# Fitting a minibinder to a glycosyl transferase

Target, a glycosyl transferase from the Terrabacteria group: MITPMRSSRPTVSVVVPIYNVERYLRICVDSLLRQTLPNMEIILVDDGSPDSSGRIADELAAEHDCVKTIHQQNGGLGPARNTGIEHASGEYVGFVDSDDWVEHSMFKGLYDAAKRSHADIVFGGHKDIVNGKVNNVKPHPLAGMTLTDQSQILDIREKLFGHLPEDAEVEAFPMRVWTGIYRNDFLKEHRLRFKAILSEDTIFNLSAYQQAKVIAFTDGTAYCYRMDNQPSIMRTFSTKKLNQYEGFIDELFHIAEQDPRRERCLLRARRMAIDYCRLYIGLIAGGRLSWRKQLVETRRLTSSAMFHKYCQDYPLNKLPRQQRLFHEALLKNRLNTALLLLHVRQLLKKRIWK

Starting minibinder: MRRRHRASASDRDQIFRALRKALRYARHRRSSGDGSSSARQARENLLYALLNVLFFDGDDDDDASDIYRVLRSMSFEDLLILAWFLLS

A model of the two together, with the target as the first chain:
Amino acid sequence: MITPMRSSRPTVSVVVPIYNVERYLRICVDSLLRQTLPNMEIILVDDGSPDSSGRIADELAAEHDCVKTIHQQNGGLGPARNTGIEHASGEYVGFVDSDDWVEHSMFKGLYDAAKRSHADIVFGGHKDIVNGKVNNVKPHPLAGMTLTDQSQILDIREKLFGHLPEDAEVEAFPMRVWTGIYRNDFLKEHRLRFKAILSEDTIFNLSAYQQAKVIAFTDGTAYCYRMDNQPSIMRTFSTKKLNQYEGFIDELFHIAEQDPRRERCLLRARRMAIDYCRLYIGLIAGGRLSWRKQLVETRRLTSSAMFHKYCQDYPLNKLPRQQRLFHEALLKNRLNTALLLLHVRQLLKKRIWK
Amino acid sequence: MRRRHRASASDRDQIFRALRKALRYARHRRSSGDGSSSARQARENLLYALLNVLFFDGDDDDDASDIYRVLRSMSFEDLLILAWFLLS
Repeated sequence: MITPMRSSRPTVSVVVPIYNVERYLRICVDSLLRQTLPNMEIILVDDGSPDSSGRIADELAAEHDCVKTIHQQNGGLGPARNTGIEHASGEYVGFVDSDDWVEHSMFKGLYDAAKRSHADIVFGGHKDIVNGKVNNVKPHPLAGMTLTDQSQILDIREKLFGHLPEDAEVEAFPMRVWTGIYRNDFLKEHRLRFKAILSEDTIFNLSAYQQAKVIAFTDGTAYCYRMDNQPSIMRTFSTKKLNQYEGFIDELFHIAEQDPRRERCLLRARRMAIDYCRLYIGLIAGGRLSWRKQLVETRRLTSSAMFHKYCQDYPLNKLPRQQRLFHEALLKNRLNTALLLLHVRQLLKKRIWK
Repeated sequence: MRRRHRASASDRDQIFRALRKALRYARHRRSSGDGSSSARQARENLLYALLNVLFFDGDDDDDASDIYRVLRSMSFEDLLILAWFLLS
């Protein structure tokens, strides 16, 4: 066993937040140990895991000099990532979720692009994985570009708030941190940190884009996002989720109110709010609640401060007809109808008509 | 076993055409301010067309059962909304 010597700064510090992932953690870390980029640092942040994840993290740190483990009280994904940033000594910092894995070339591709362009941030794309097989390949929409014009960066940043009514795009602009690396000095100079909220990556990137002078986008899609955790994603409805959605939407509106492009950013944020209402009611409909209980929970949403503050003034006529009719039903307090529309849509998506 | 074949695109088109026809008739009878007998028939025709669209394959899952019960109790206006939703 050779005692490591500190002769040079790590290239990339990869922050891996850990909570309740004993089945996946070794797969994730093994993929990081096999990266073609040399001199990497792996920082495992155990966020108070109730299962064996913390012990497995300690074993990995004992087995590999480039792996560190930090244990903390459960604080959520954002705080765990912040702990990783605080301990990161690499030139760049990356983020990998512990239930995912990455292909051999991921960090070399990102790092090489970062050095070539002198980037503050580099993003790539990803692959969706189901049952160990590639289900979809998702390049970054801006793959191959390098942005050095601050007005261009701010134009792109605006998309993180949500869609404008006239936008043709179906999918949200990528908000994720786990397909990218951030220059460590940049994170520290601007005190960029995650909040303990839902969609912490969106809020983080709104701040990061605002401060960045150079952002590069690679053609790579080497991040493997595990989608076959569907049973855990299909968790039963929880009233806590409404509070989490409210917290995110409140913060998004707070940032939009202060933005020089205030009116456009608020309009985009309103779209995000109504989309989240639809998502939340989808969770109600997908749970095991009786129809009567689903109506009660839907009414709880339509009586909420979030709904009254943010969901009243969107130009619904700009939405696809199905979404428009759904939101019109909500606003008119036709809750039985709104639930039925959503159940019907879910039923038709499950059918073999495809 | 042989009876449980996949619905063809032609079968689906015919079912949706029937729904579109039922919706047009229902909207016409409602806007005309006609008698309750004609409106009741238009509602029943629309409900039948909606049931055919939603349960074409004879689906037995729990969600389908809830949808069926709620659908049969819906107001005429709500059936119109659902039909228009499905035809988008």

The site is a mostly helical surface near the target's C-terminus. Trp291, Leu340, Leu341, Val344 and Leu347 form a nonpolar patch, bordered by the basic Arg321, Arg334, Lys350 and Arg351. The 88-residue binder meets it chiefly through helices 3 and 4, and every residue numbered above 88 here is the target's.

All structures and outcomes below are computed predictions, with no binding measured. Each variant is made from the parent sequence, meaning the best design so far, and compared with it.

## Helices 3 and 4 and the nearby loops

Q: Is the binder predicted to bind worse than the parent sequence after D66P, I67L and V70K?

A: Yes, it is predicted to bind worse, so the parent stays. In the binder's helix 3, Asp66 and Val70 rest against target Trp291, while Ile67 covers Leu340, His343, Val344 and Leu347. The variant cannot be placed reliably, leaving its contacts unknown. Proline may disrupt the helix, and lysine brings charge to a nonpolar spot, but their effects cannot be separated from that of I67L.

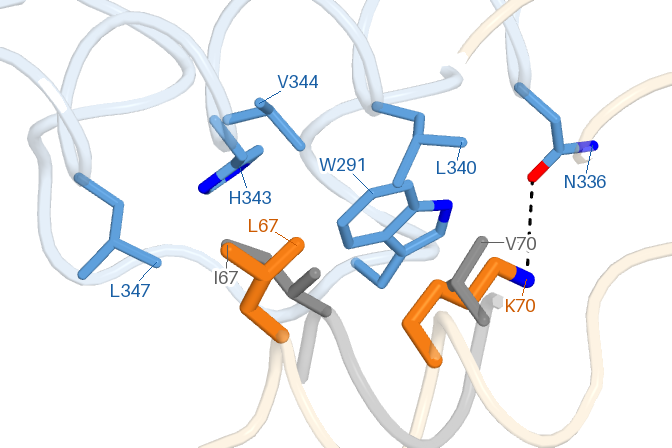
I67L and V70K near target Trp291, Leu340 and His343, with old side chains gray, new ones orange and target residues blue. Throughout, dashed lines are the polar contacts of just the one model drawn; the text goes by what most predictions agree on, which may be fewer bonds.

Q: Are F16V, D57M and S88Y together an upgrade?

A: No, they are a large predicted downgrade and are dropped. In the parent, Phe16 of helix 1 has no consistent target partner, loop residue Asp57 grazes Arg351 and Ile352, and the terminal Ser88 lies against Arg321. No dependable arrangement emerges for the variant, and these modest contacts do not explain so large a loss.

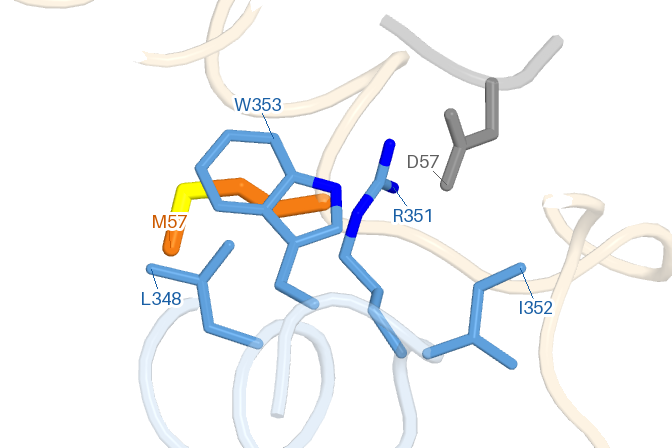
D57M near target Arg351 and Ile352, with the variant overlaid on the parent's pose.

Q: Suppose F16V, W84Q and F85V are present. Does the design become a poorer binder?

A: Yes, a far poorer one by prediction, and the parent stands. On helix 4, Trp84 contacts target Arg321 and Leu325. Phe85 nestles among Gln322, Leu325, Leu341 and Arg345, with a backbone hydrogen bond to Gln322. The variant's position is uncertain. Valine probably cannot fill the space of the Phe85 ring, although the other substitutions may contribute.

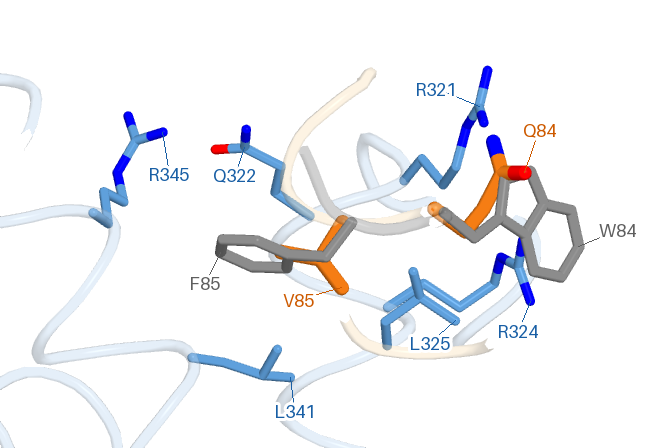
W84Q and F85V superimposed on the parent's pose, beside target Arg321, Gln322, Leu325 and Leu341.

Q: Does binding rise after L82V?

A: Yes, predicted binding rises greatly, and L82V enters the parent sequence. Leu82 on helix 4 touches target Leu341 and Val344. The shorter valine keeps only Leu341, while binder Leu71 on helix 3 gains contact with Leu340. As the sole substitution, L82V earns the credit. A plausible reading is that a smaller, still nonpolar side chain lets the neighboring helix settle against the patch.

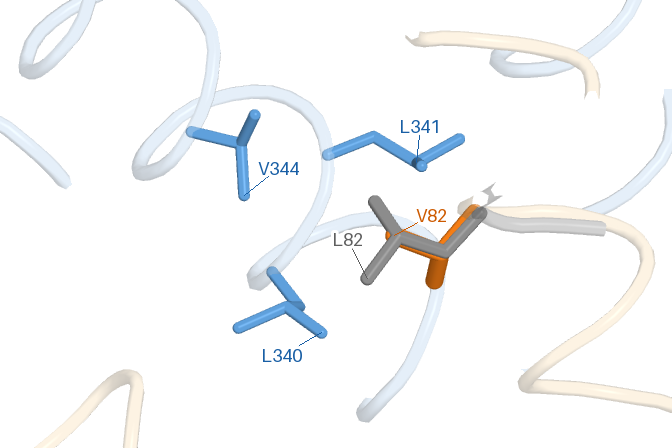
L82V beside target Leu340, Leu341 and Val344.

## The nonpolar patch and its edges

Q: Do R12M, D57E and L86F hurt or help binding?

A: They hurt predicted binding badly and are not kept. In the parent, Arg12 of helix 1 leans on target Trp353 and hydrogen-bonds to the Lys354 backbone. Asp57 skims Arg351, and Leu86 of helix 4 meets Val344. The variant has no trustworthy placement. Methionine cannot make arginine's hydrogen bond, and phenylalanine may crowd Val344, but neither is tested alone.

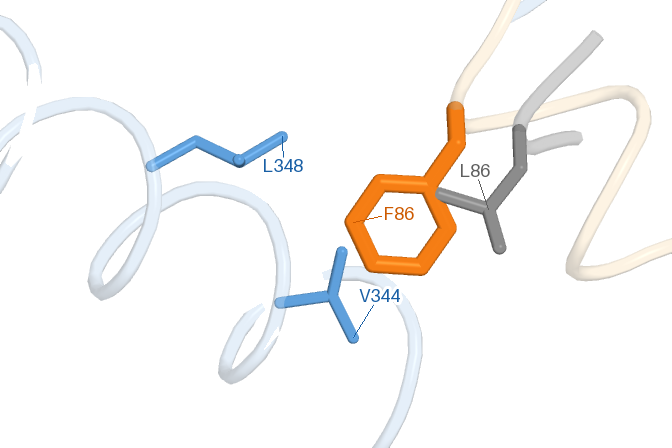
L86F beside target Val344 and Leu348.

Q: True or false: relative to the parent sequence, I67V, R69I and L71K would favor binding?

A: False; they are expected to disfavor it strongly, so the parent is unchanged. All lie in helix 3, where Ile67 contacts target Leu340, His343 and Leu347, Arg69 brushes Trp291, and Leu71 meets Leu340. The new contacts cannot be assigned. Burying a lysine beside Leu340 would probably be costly, and shortening residue 67 may loosen the fit further.

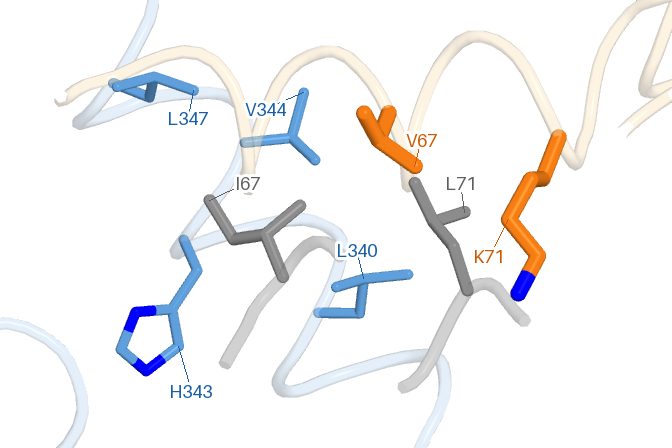
I67V and L71K laid over the parent's pose, near target Leu340, His343 and Leu347.

Q: Is the binder worse than its parent after R6E, D57K and I67M?

A: No, it is predicted to bind about the same, and the parent is retained. Met67 keeps isoleucine's partners and adds target Val344. Loop positions 6 and 57 give up a contact with Ile352 and a faint one with Arg351, respectively. Binder Phe16 also loses Trp353, and Val70 loses Leu340. Position 67 seems to tolerate a flexible nonpolar side chain, though gains and losses may be canceling.

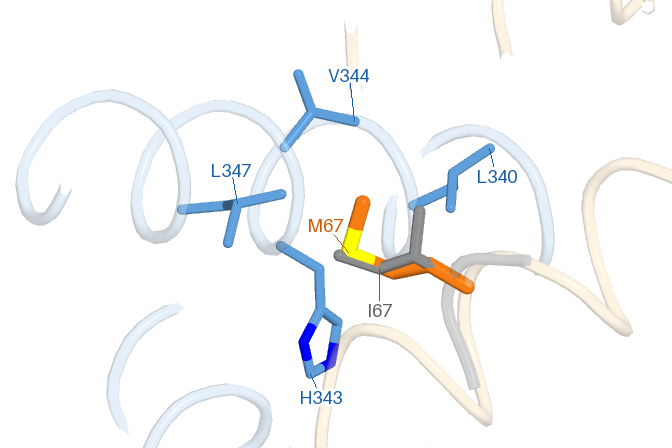
I67M among target Leu340, His343, Val344 and Leu347.

Q: Is the combination of L71A, L86F and S88A an upgrade?

A: No, it is a steep computed downgrade and is discarded. The parent's Leu71, Leu86 and Ser88 touch target Leu340, Val344 and Arg321, respectively, but where the variant sits is unclear. Alanine at 71 may be too short to reach Leu340. L86F again accompanies a large loss, which casts suspicion on the bulky ring without isolating it.

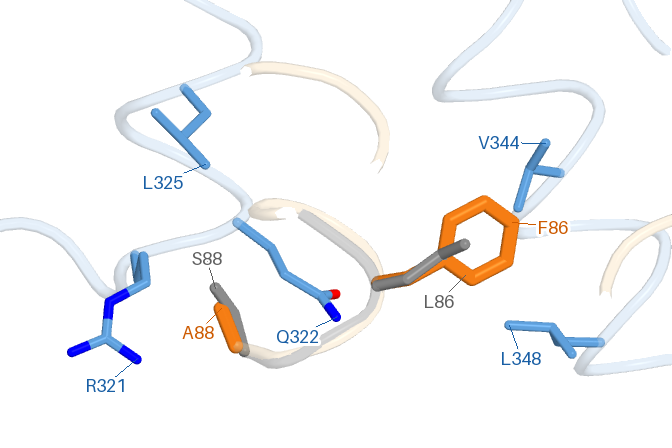
L86F and S88A near target Arg321, Val344 and Leu348.

## The basic rim and the binder's periphery

Q: Suppose G33N, D57Q and W84R are introduced. Is the result a poorer binder?

A: No, it is predicted to be a better one, and all three are carried forward. In the loops, Asn33 has no regular target contact and Gln57 only grazes Arg351, as their predecessors do. Arg84 keeps Leu325 but loses Arg321, and it lies near target Arg324, a like charge that would normally repel it. Binder Leu54 on helix 2 gains Leu348. That added nonpolar contact may help, but the contacts at the substituted positions do not explain the gain.

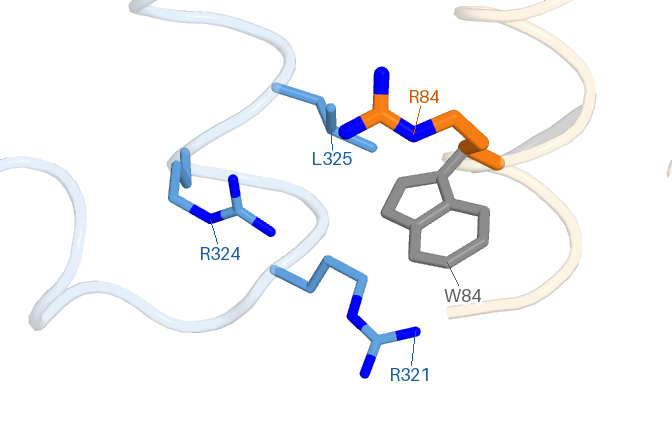
W84R beside target Arg321, Arg324 and Leu325.

Q: Does binding rise with S31T?

A: No, modeled binding stays about flat, and the parent keeps Ser31. Neither serine nor threonine at this helix 1 position engages the target consistently, which may be why the extra methyl group matters little. Binder Phe56 loses its contact with Trp353 at no evident cost.

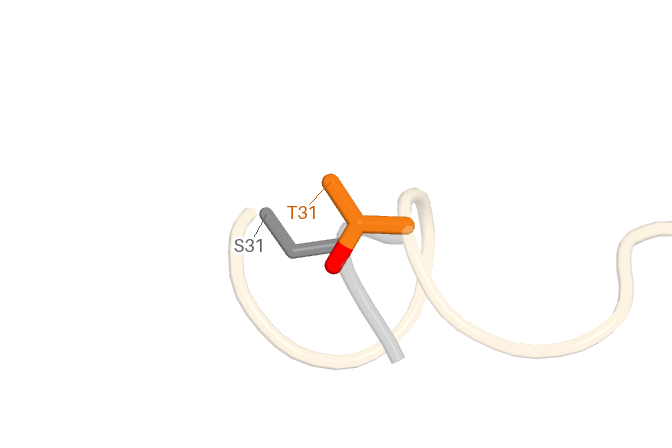
S31T, with no target residue near enough to be drawn.

Q: Do R12I, R27E and D63K hurt or help?

A: They help predicted binding, and all join the parent sequence. On helix 3, Asp63 forms a salt bridge with target Lys350. Lys63 instead lies along His343 and hydrogen-bonds to the backbone of Ala285 and Gly287, a role suited to its long chain and terminal amine. On helix 1, position 12 shifts from Trp353 to Ile352, while position 27 still has no stable partner.

Elsewhere in the binder, Phe16 also moves from Trp353 to Ile352, and Phe56 loses Trp353. Target Arg351 gains a backbone hydrogen bond with Gly58 and a salt bridge with Asp60. The benefit may come from this whole rearrangement, and no single substitution can claim it.

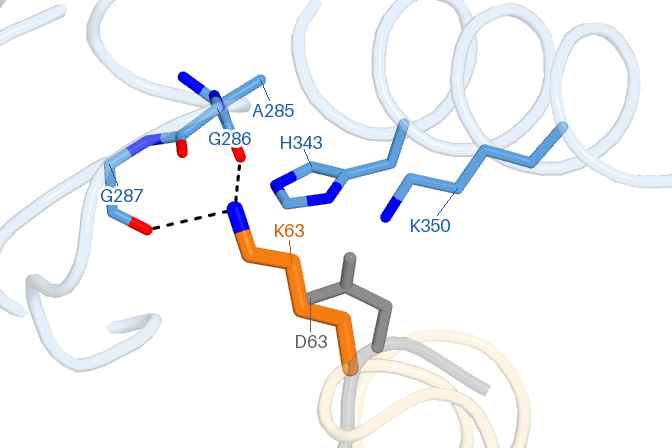
D63K near target Ala285, Gly287, His343 and Lys350.

## The surface around target Thr337, Leu340 and Leu341

Q: True or false: V53N, V70M and I81M would favor binding compared with the parent?

A: False; predicted binding falls sharply, and they are left out. On helix 2, Asn53 replaces valine's light touch on target Leu348 and Ile352 with a backbone hydrogen bond to Arg351. Met70 retains Trp291 and Leu340, while Met81 keeps Thr337 and trades Arg334 for Ala329. The cost may lie elsewhere in the binder: Phe16 loses Ile352, Leu54 loses Leu348, and Gly58 loses its bond to Arg351.

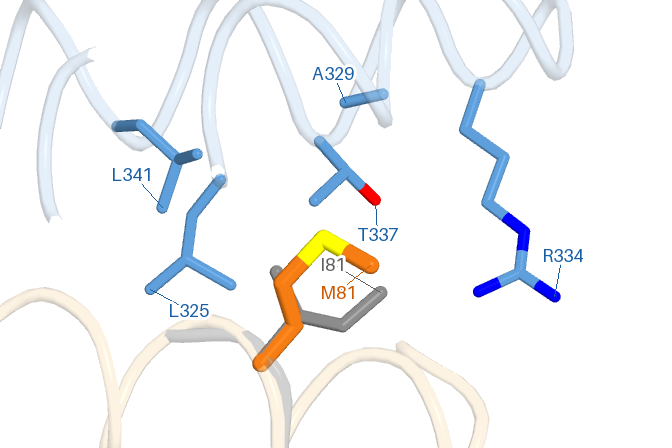
I81M near target Ala329, Arg334 and Thr337.

Q: Does the design bind worse than the parent sequence after E77K, V82D and L86Q?

A: Yes, it is predicted to bind far worse, so the parent holds. Along helix 4, Glu77 forms a salt bridge with target Arg334, Val82 meets Leu341, and Leu86 spans Val344 and Leu348. The variant yields no reliable complex. Lysine would probably repel Arg334, while aspartate and glutamine would shed water to face nonpolar side chains that offer no hydrogen bonds in return.

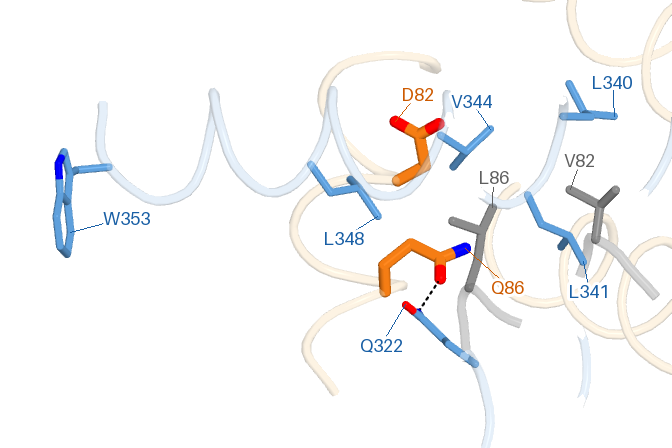
V82D and L86Q near target Leu341, Val344 and Leu348.

Q: Do I67H, V70K and I81D amount to an upgrade?

A: No, they are a major predicted downgrade and are not adopted. In the parent, Ile67 contacts target Leu340 and His343, Val70 contacts Trp291 and Leu340, and Ile81 rests on Arg334 and Thr337. The variant's placement is unresolved. Although aspartate could in principle pair with Arg334, making all three positions polar probably removes too much nonpolar packing.

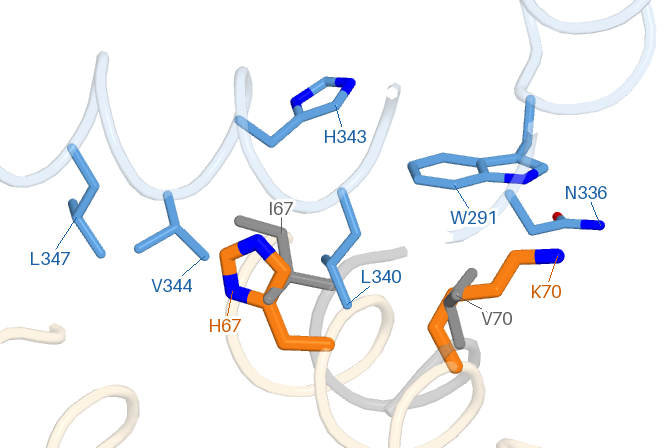
I67H and V70K near target Trp291, Leu340 and His343.

## The whole interface

The best design carries R12I, R27E, G33N, D57Q, D63K, L82V and W84R. It is predicted to bind far better than the start, with a confidently modeled interface.

Its sequence: MRRRHRASASDIDQIFRALRKALRYAEHRRSSNDGSSSARQARENLLYALLNVLFFQGDDDDKASDIYRVLRSMSFEDLLIVARFLLS

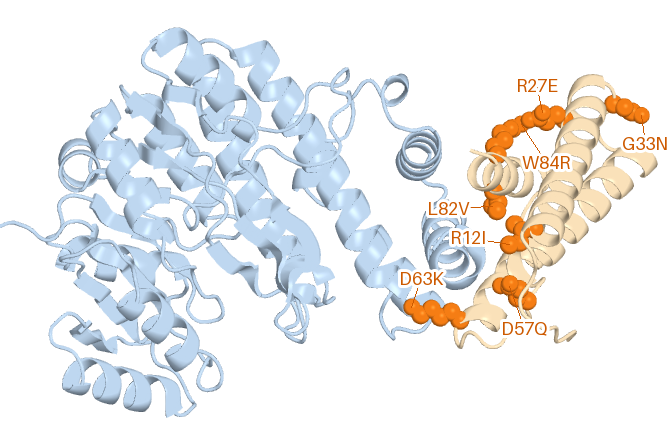
The final complex, with the target pale blue, the binder pale orange and side chains that differ from the start as orange spheres.

The predictions favor a nonpolar binder face over the target's Trp291 and its Leu340 to Leu348 stretch, supplied by Leu54, Ile67, Val70, Leu71, Met74, Val82, Phe85 and Leu86. Size matters within that face: the clearest lesson is that valine is preferred to leucine at 82.

Around it, the favored design pairs acidic binder residues with basic target ones: Glu77 and Asp78 with Arg334, Asp60 with Arg351, and Asp61 with Lys350. Ile81 lies against Arg334 and Thr337, Lys63 reaches the target backbone, and the nonpolar Ile12 and Phe16 cover Ile352, though none of these is tested alone.

The predictions disfavor variants that put charged or polar side chains on the nonpolar face, proline in helix 3, a positive charge at 77, a small residue at 85 or a bulky ring at 86. These warnings come from combined substitutions, so each is an inference about what to avoid.